# Tuning a nanobody against 8-oxo-dGTP diphosphatase

The target was 8-oxo-dGTP diphosphatase from Planctomycetaceae.

Target sequence: MSARKSNRIGIAVVEYQRQFLIGVRDAHAPLAGFHEFPGGKCEPDESAEQCAVRECLEETGLKVTALQEIRYEEHAYDHADVQLHFWLCQPVETQTVFTDQNLKGFHWIPAKHLLDLRFPEANKSLIELLVNTYASE

Starting nanobody, numbered sequentially along the chain: QVKLQESGGGLVQPGGSLRLSCASSVPILRFTTIGWYRQAPGKQRELVAGIILLRRLEYADSVKGRFTISRDDAKNTVFLQMNSLTTEDTAVYYCNAKAIPGGKDYDYWGQGTQVTVSS

Co-folded model of the target and the binder:
């Protein structure tokens, strides 16, 4: 039985006042132009929770607290498995959230508008969960 | 180890009220869902009320307008206020919480508390 590579991905689903922190995938990346949450590959010995927080800080400059894992997805490729861990997060400091506009290309998007955005097909059920939870009263 | 402990059940007359509590050994914010199920003798366990992702409240149609779910995060406790009770509400009420830490599904149940509505 040969060993398979396993890539753990930590993703920060950052919520504040029914808005989510959303970016657009780089023009040179797979699915260019699609919307995305902050996230990236876990380091060795790093939990997906820690990874989501670290990647959010690196990619957006925003310090967040991870609250809970809300979605897990596993995708198999030829020689590697990719494990996606989606962690619900909130900003550590809230008094300047909507007044701080330099989030390195990420923007706050109201939950009610998430269905208007182009997300990868694999994220569809997550987006529906967020809209159903946060867009209504 | 996560533990859920219900309390507040008992015997009540039709039209009366009861308030159930579910004390959690961990903060409520750790759960993707937390709420109440009930099971009457000879029937399947059914959802009564739940809190989804700390925000969305759901109720079974049979209890809407009579039951209210709420929480006290400082006390790690979820409540079910039950008003206008009828004999149809007689059941064992279970606290349930779900979480997926580390991508693994966990489903936690309390031991249940009996609610009996009888004249």
């Amino acid at each position: 039985m040969s060993a398979r590579k396993s890539n753990r991905i930590g993703i920060a689903v950052v919520e504040y006042q029914r808005q989510f922190l959303i970016g657009v995938r780089d023009a040179h990346a797979p699915l260019a132009g699609f919307h995305e949450f902050p996230g990236g590959k876990c380091e060795p010995d790093e939990s997906a929770e820690q990874c989501a927080v670290r990647e959010c800080l690196e990619e957006t400059g925003l310090k967040v607290t991870a609250l809970q894992e809300i979605r897990y997805e596993e995708h198999a490729y030829d020689h590697a498995d990719v494990q996606l861990h989606f962690w619900l997060c909130q900003p550590v400091e809230t008094q300047t959230v909507f007044t701080d506009q330099n989030l390195k290309g990420f923007h706050w998007i109201p939950a009610k508008h998430l269905l208007d955005l182009r997300f990868p097909e694999a994220n569809k059920s997550l987006i529906e969960l967020l809209v159903n939870t946060y867009a209504s009263e | 180890q996560v533990k859920l402990q219900e309390s507040g059940g008992g015997l009540v007359q039709p039209g009366g009220s009861l308030r159930l509590s579910c004390a959690s050994s961990v903060p409520i914010l750790r759960f993707t869902t937390i709420g109440w199920y009930r099971q009457a003798p000879g029937k399947q366990r059914e959802l009564v009320a739940g809190i989804i992702l700390l925000r969305r409240l759901e109720y079974a149609d049979s209890v809407k307008g009579r039951f209210t779910i709420s929480r006290d995060d400082a006390k790690n406790t979820v409540f079910l206020q039950m008003n206008s009770l009828t004999t149809e509400d007689t059941a064992v009420y279970y606290c349930n919480a779900k979480a997926i830490p580390g991508g693994k599904d966990y489903d936690y149940w309390g031991q249940g508390t009996q609610v009996t509505v009888s004249s």

All structures and outcomes here were computed predictions, and none was measured in an assay.

## Step 1: G102D

In the binder's CDR3, G102 made a backbone hydrogen bond to target E69 and was changed to aspartate. Predicted affinity decreased sharply. The variant could not be placed reliably on the target, so there were no contacts to explain the drop. The starting design remained the parent.

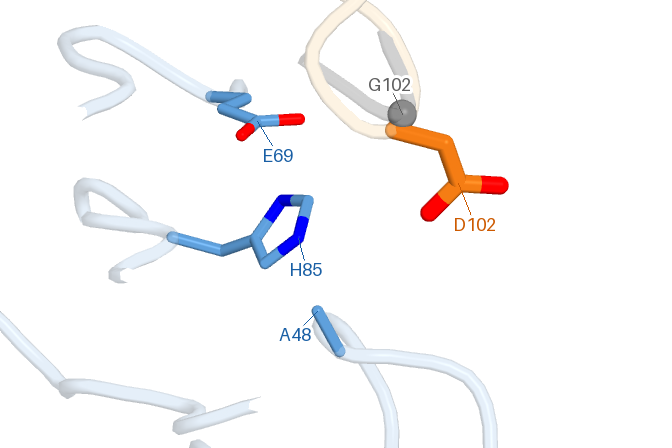
G102D near target A48, E69 and H85, with the old side chain in gray, the new one in orange and target residues in blue. Here and below, any dashes link polar atoms that lie close in one sampled model; some don't hold up in repeat predictions, and the text doesn't count them.

## Step 2: G103L

The next glycine, G103, also hydrogen-bonded to target E69 through the backbone, and it became leucine. This was predicted to impair binding severely, and no dependable binding mode emerged. Glycine may have allowed a loop shape or close approach that a side chain prevented.

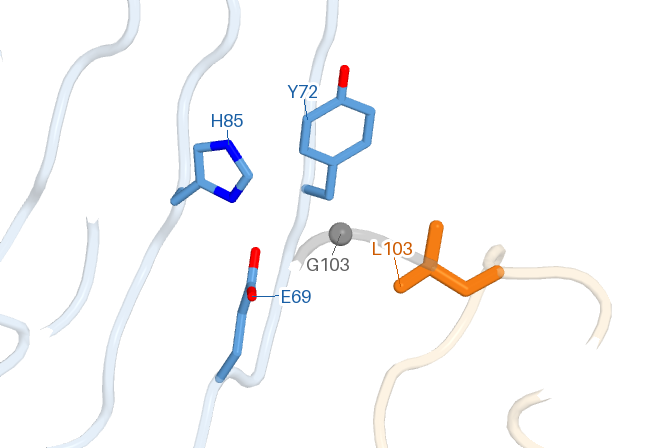
G103L laid onto the parent's pose, with target E69, Y72 and H85.

## Step 3: G103N

The same glycine, with its backbone bond to target E69, was changed to asparagine. The variant ranked far lower, again with an uncertain placement. Polar and hydrophobic replacements had fared alike, suggesting that the trouble lay in having a side chain at all.

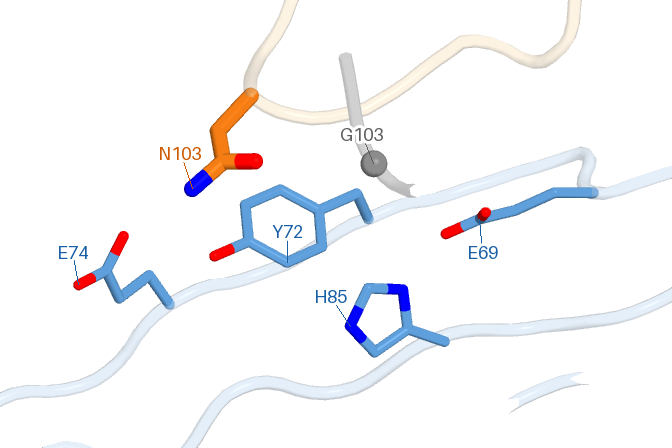
G103N overlaid on the parent's pose, beside target E69, Y72, E74 and H85.

## Step 4: I28V and G102D

I28 in CDR1, which had no consistent target contact, became valine, while G102, backbone-bonded to target E69, became aspartate. The pair was predicted to improve binding and became the parent.

V28 made no lasting contact either, and D102 kept the backbone bond. Elsewhere, binder R30 gained a salt bridge with target E49, and binder R55 settled against target R18. Only I28V separated this variant from step 1, so valine apparently made the aspartate acceptable, perhaps by shifting how CDR1 sat. Valine was not tried without the aspartate.

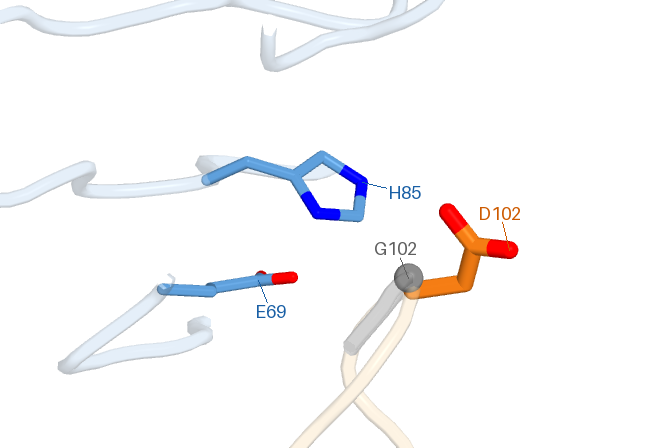
G102D with target E69 and H85.

## Step 5: E58I

Isoleucine replaced E58, a CDR2 residue without a stable target contact. Predicted affinity was essentially unchanged, and the parent was kept. I58 did not engage the target either, which probably explained why losing the charge mattered so little.

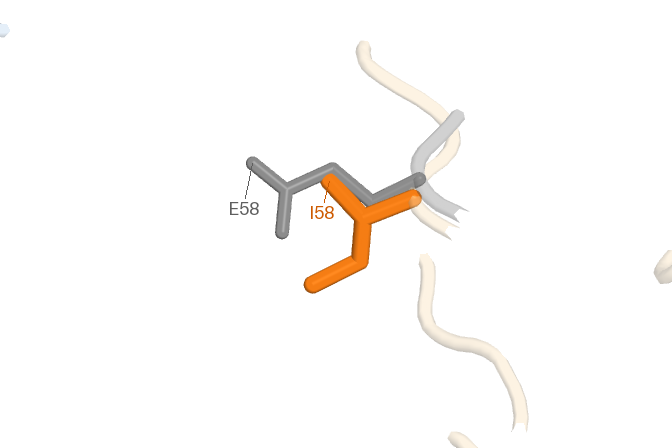
E58I, with no target residue close enough to draw.

## Step 6: F31S and G103Y

Binder F31 and G103 made backbone hydrogen bonds to target Q68 and E69, respectively, and were changed to serine and tyrosine. The result was expected to be a much weaker binder, and its position on the target was unresolved. Losing G103 could have been enough, given steps 2 and 3, but serine may have contributed.

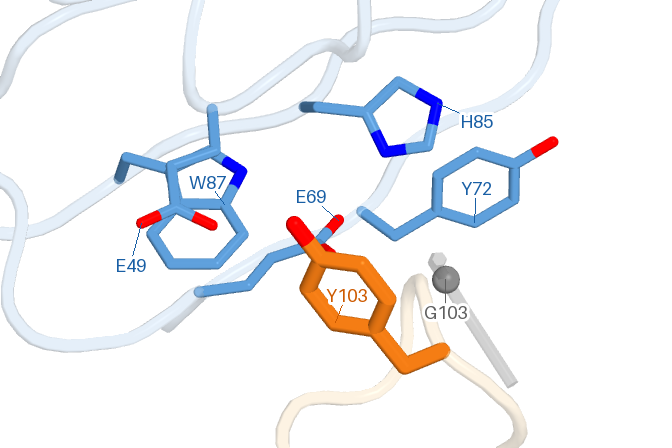
G103Y laid onto the parent's pose, among target E49, E69, Y72, H85 and W87.

## Step 7: L53Y and L54W

In CDR2, L53 nestled against target I70, L129, T133 and Y134, with a backbone hydrogen bond to Y134, while its neighbor L54 rested on target L67. Changing them to tyrosine and tryptophan was predicted to destabilize the complex greatly. No trustworthy pose remained. The rings may have been too bulky for this largely hydrophobic patch, though neither change was tested alone.

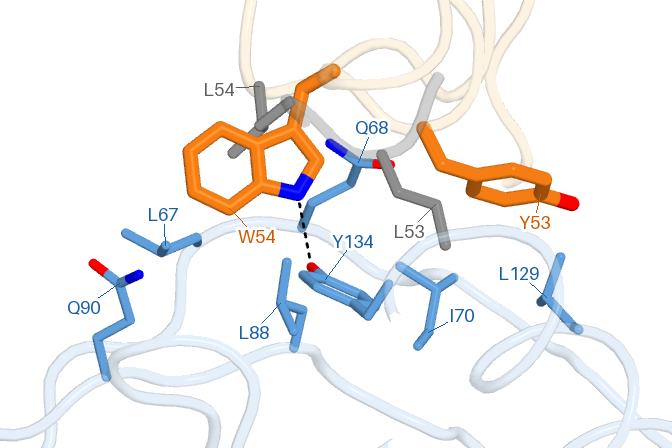
L53Y and L54W with target L67, Q68, I70, L88, Q90, L129 and Y134.

## Step 8: F31H and L54F

Histidine replaced binder F31, which was backbone-bonded to target Q68, and phenylalanine replaced binder L54, which lay against target L67. This pair ranked far below the parent and could not be positioned with confidence. A more polar ring at 31, extra bulk at 54, or both could have been responsible.

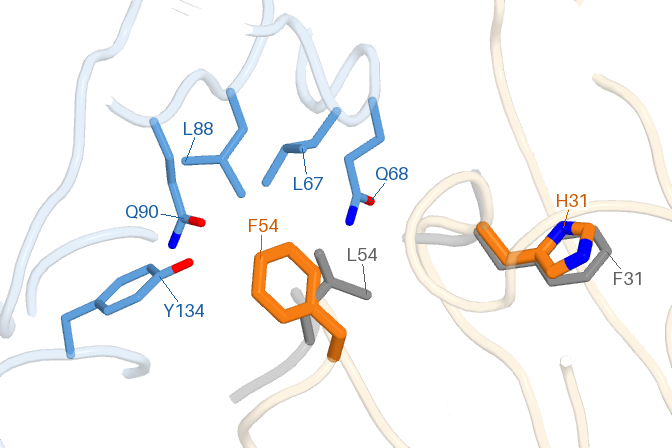
L54F and F31H near target L67, Q68, L88, Q90 and Y134.

## Step 9: L29I

L29 in CDR1 leaned on target L67 and made a backbone hydrogen bond to target Q68. With isoleucine there, predicted affinity increased, and the change was carried forward.

I29 kept the hydrogen bond but lost the packing, so the contacts did not explain the gain. Isoleucine branches close to the backbone and favors extended conformations, which may have suited a loop lying against a target strand.

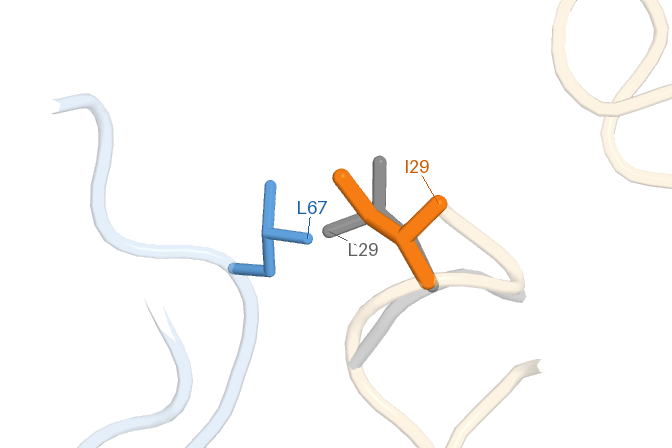
L29I beside target L67.

## Step 10: R56H

R56 in CDR2 hydrogen-bonded to the backbone of target N132 and lay against target T133. Changing it to histidine was predicted to impair binding strongly. H56 still touched T133, but the hydrogen bond was gone, probably because the shorter side chain could not reach that part of the helix.

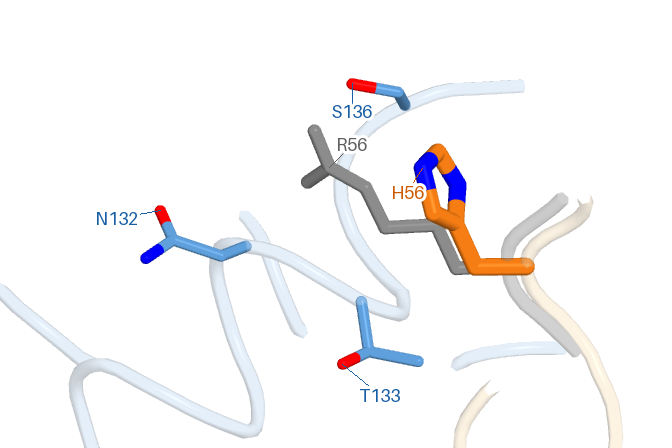
R56H with target N132, T133 and S136.

## Step 11: R55E

Binder R55 formed a salt bridge with target E15 and contacted target Y134 and R18, despite sharing a positive charge with the latter. Reversing its charge with glutamate left the ranking about the same, so arginine stayed.

E55 paired with target R18 instead and sat against target T133 and Y134. With both charges available nearby, one salt bridge seemed to substitute for the other.

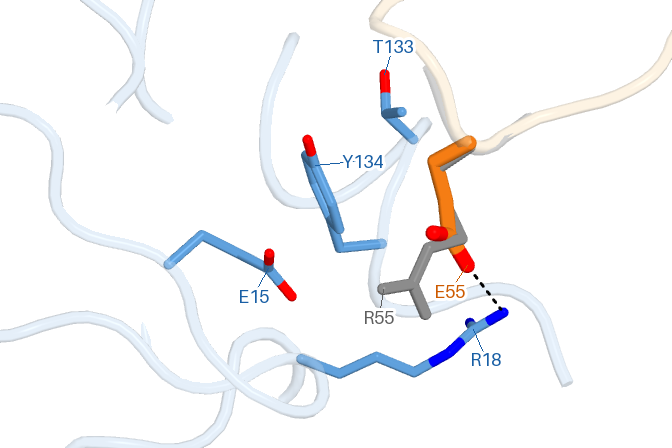
R55E among target E15, R18, T133 and Y134.

## Step 12: I100V and D102S

In CDR3, I100 lay across target E69, I70 and R71, and binder D102 made a backbone bond to E69. With valine and serine in their places, the design was expected to be a weaker binder.

V100 reached only target I70. S102 kept its backbone bond, but binder G103 lost its own to target E69. Reduced packing and a shifted loop were both plausible causes, and the two changes could not be separated.

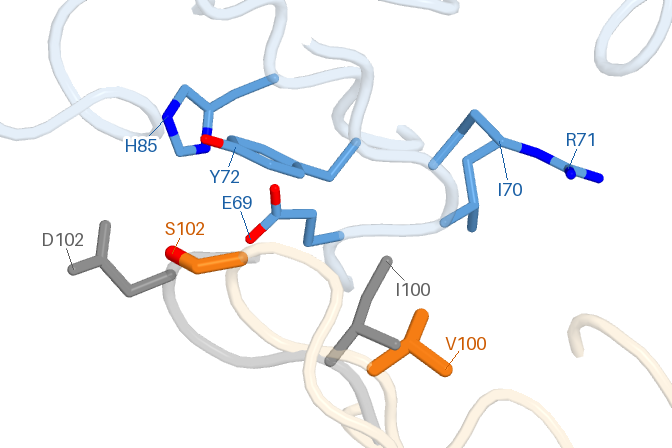
I100V and D102S with target E69, I70, R71, Y72 and H85.

## Step 13: F31M and I100F

Binder F31, backbone-bonded to target Q68, became methionine, and binder I100, covering target E69, I70 and R71, became phenylalanine. Predicted affinity decreased steeply.

M31 preserved the bond, and F100 kept the old packing while adding target Y72. The contacts therefore did not account for the loss, and touching more of the target was no guarantee of a better prediction.

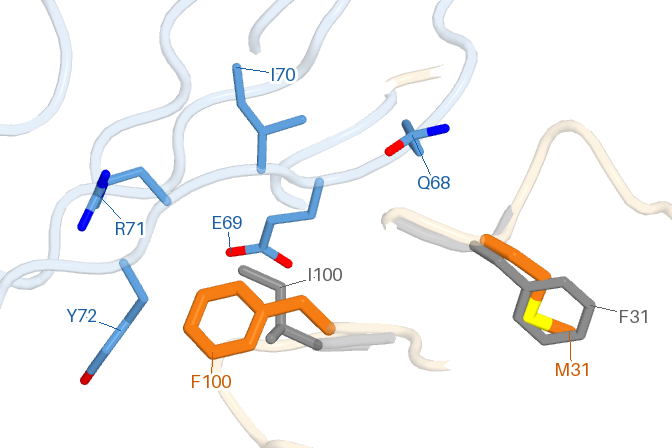
I100F and F31M along target Q68, E69, I70, R71 and Y72.

## Step 14: D102K

Lysine replaced binder D102, whose contact was a backbone hydrogen bond to target E69. The change was predicted to destabilize the complex.

K102 kept that bond but formed no salt bridge with E69, and binder T32 lost its backbone bond to target Q68. The effect may have been indirect, through a small shift in how the loops sat.

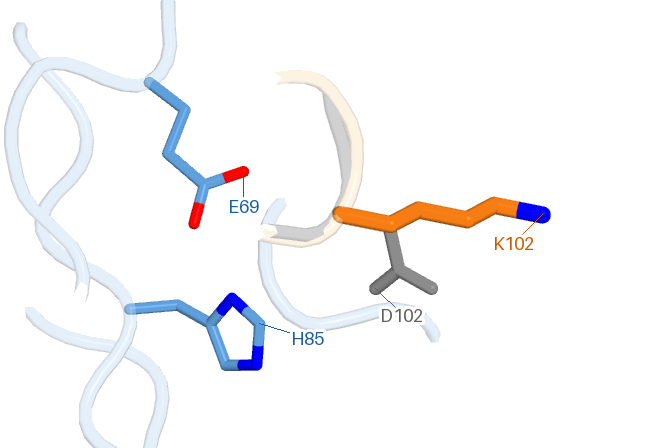
D102K near target E69 and H85.

## Step 15: I29L and D107E

Binder I29, backbone-bonded to target Q68, went back to leucine, and D107 in CDR3, which had no persistent target contact, became glutamate. The variant ranked lower.

L29 regained its packing on target L67 and E107 stayed uninvolved, while binder L53 lost its packing on target Y134. Undoing step 9 was the likeliest cause, although a contribution from D107E could not be excluded.

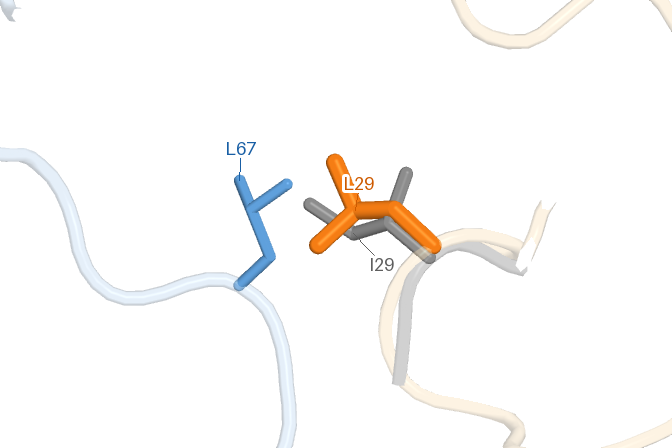
I29L beside target L67.

## Step 16: R30V

In this parent, R30 in CDR1 only grazed target L67 and Q68. Valine in its place was predicted to impair binding severely.

V30 just brushed Q68, and the larger losses appeared in CDR2. There, L53 gave up both its hydrogen bond and its packing with target Y134, and binder L54 came off target L67. Arginine may have helped orient the whole nanobody, possibly through the pairing with target E49 seen in step 4.

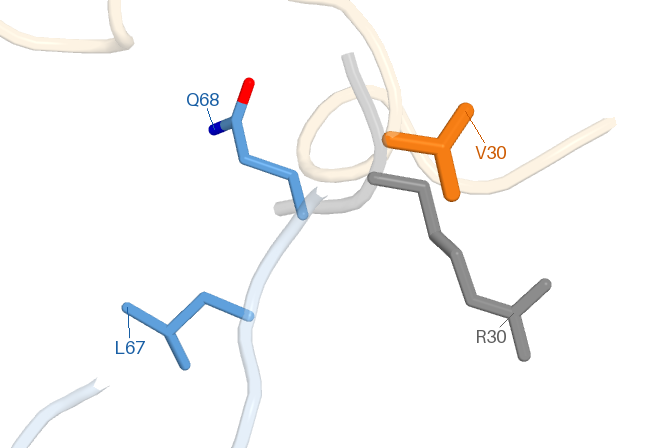
R30V with target L67 and Q68.

## Step 17: F31I

Binder F31, with its backbone bond to target Q68, was changed on its own to isoleucine. Predicted affinity decreased.

I31 retained the bond, but binder T32 lost its bond to Q68, and binder L53 lost its bond and packing with target Y134. The phenyl ring may have supported the surrounding loops, which would also fit the earlier paired changes to serine, histidine and methionine.

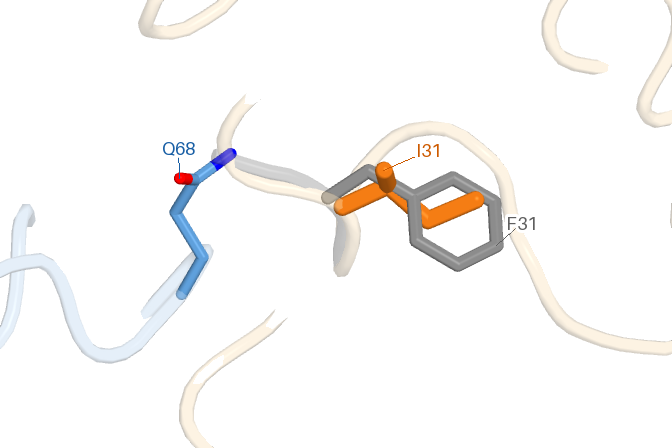
F31I next to target Q68.

## Step 18: P101Q

P101 in CDR3 made only glancing contact with target E69 and was changed to glutamine. This was predicted to stabilize the complex, and the change was kept.

Q101 touched E69 just as lightly, so its contacts did not explain the gain. Removing proline's constraint may have let the loop settle more comfortably along the target strand.

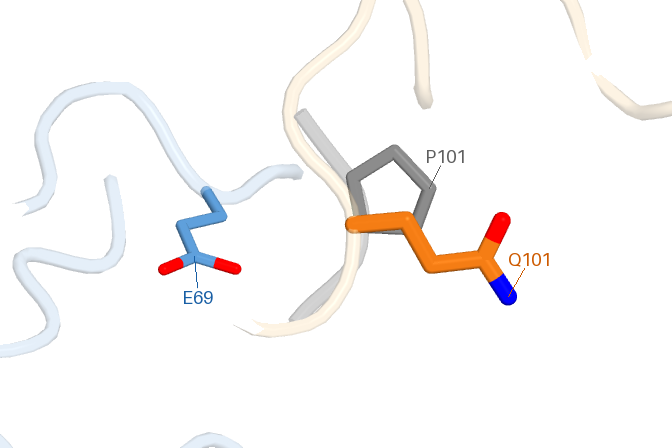
P101Q beside target E69.

## The final design: I28V, L29I, P101Q and G102D

The design from step 18 was the best overall. It ranked far higher than the start, and its interface was predicted with confidence.

Final sequence: QVKLQESGGGLVQPGGSLRLSCASSVPVIRFTTIGWYRQAPGKQRELVAGIILLRRLEYADSVKGRFTISRDDAKNTVFLQMNSLTTEDTAVYYCNAKAIQDGKDYDYWGQGTQVTVSS

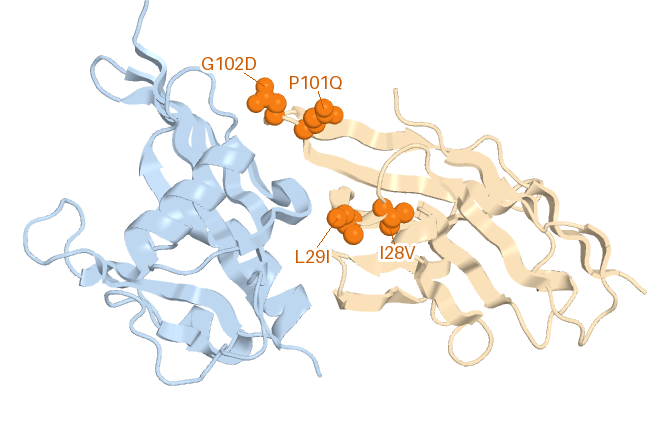
The final complex, with the target in pale blue, the binder in pale orange and side chains that differ from the start as orange spheres.

## What the predictions favored

The modelled interface rested on backbone hydrogen bonds to a target strand, from binder I29, F31 and T32 to target Q68 and from binder D102 and G103 to target E69. Side chains here seemed to matter mainly through loop shape. The predictions favored isoleucine at 29, phenylalanine at 31, glutamine over proline at 101 and glycine at 103. Aspartate at 102 was favored only alongside valine at 28.

Hydrophobic packing came from medium-sized aliphatic side chains: binder L53 against target I70, L129, T133 and Y134, binder L54 on target L67, and binder I100 across target E69 to R71. Variants with aromatics at these positions, or valine at 100, ranked lower, though each carried a second change.

Arginine was favored at binder position 56, where it reached the backbone of target N132, and at position 30, where in the final design it paired with target E49 and hydrogen-bonded to the backbone of target L67. Binder position 55 accepted either arginine or glutamate, and 58 tolerated isoleucine. The predictions argued most clearly against adding a side chain at 103 or shortening the arginines at 30 and 56, and also against lysine at 102 and losing the phenyl ring at 31.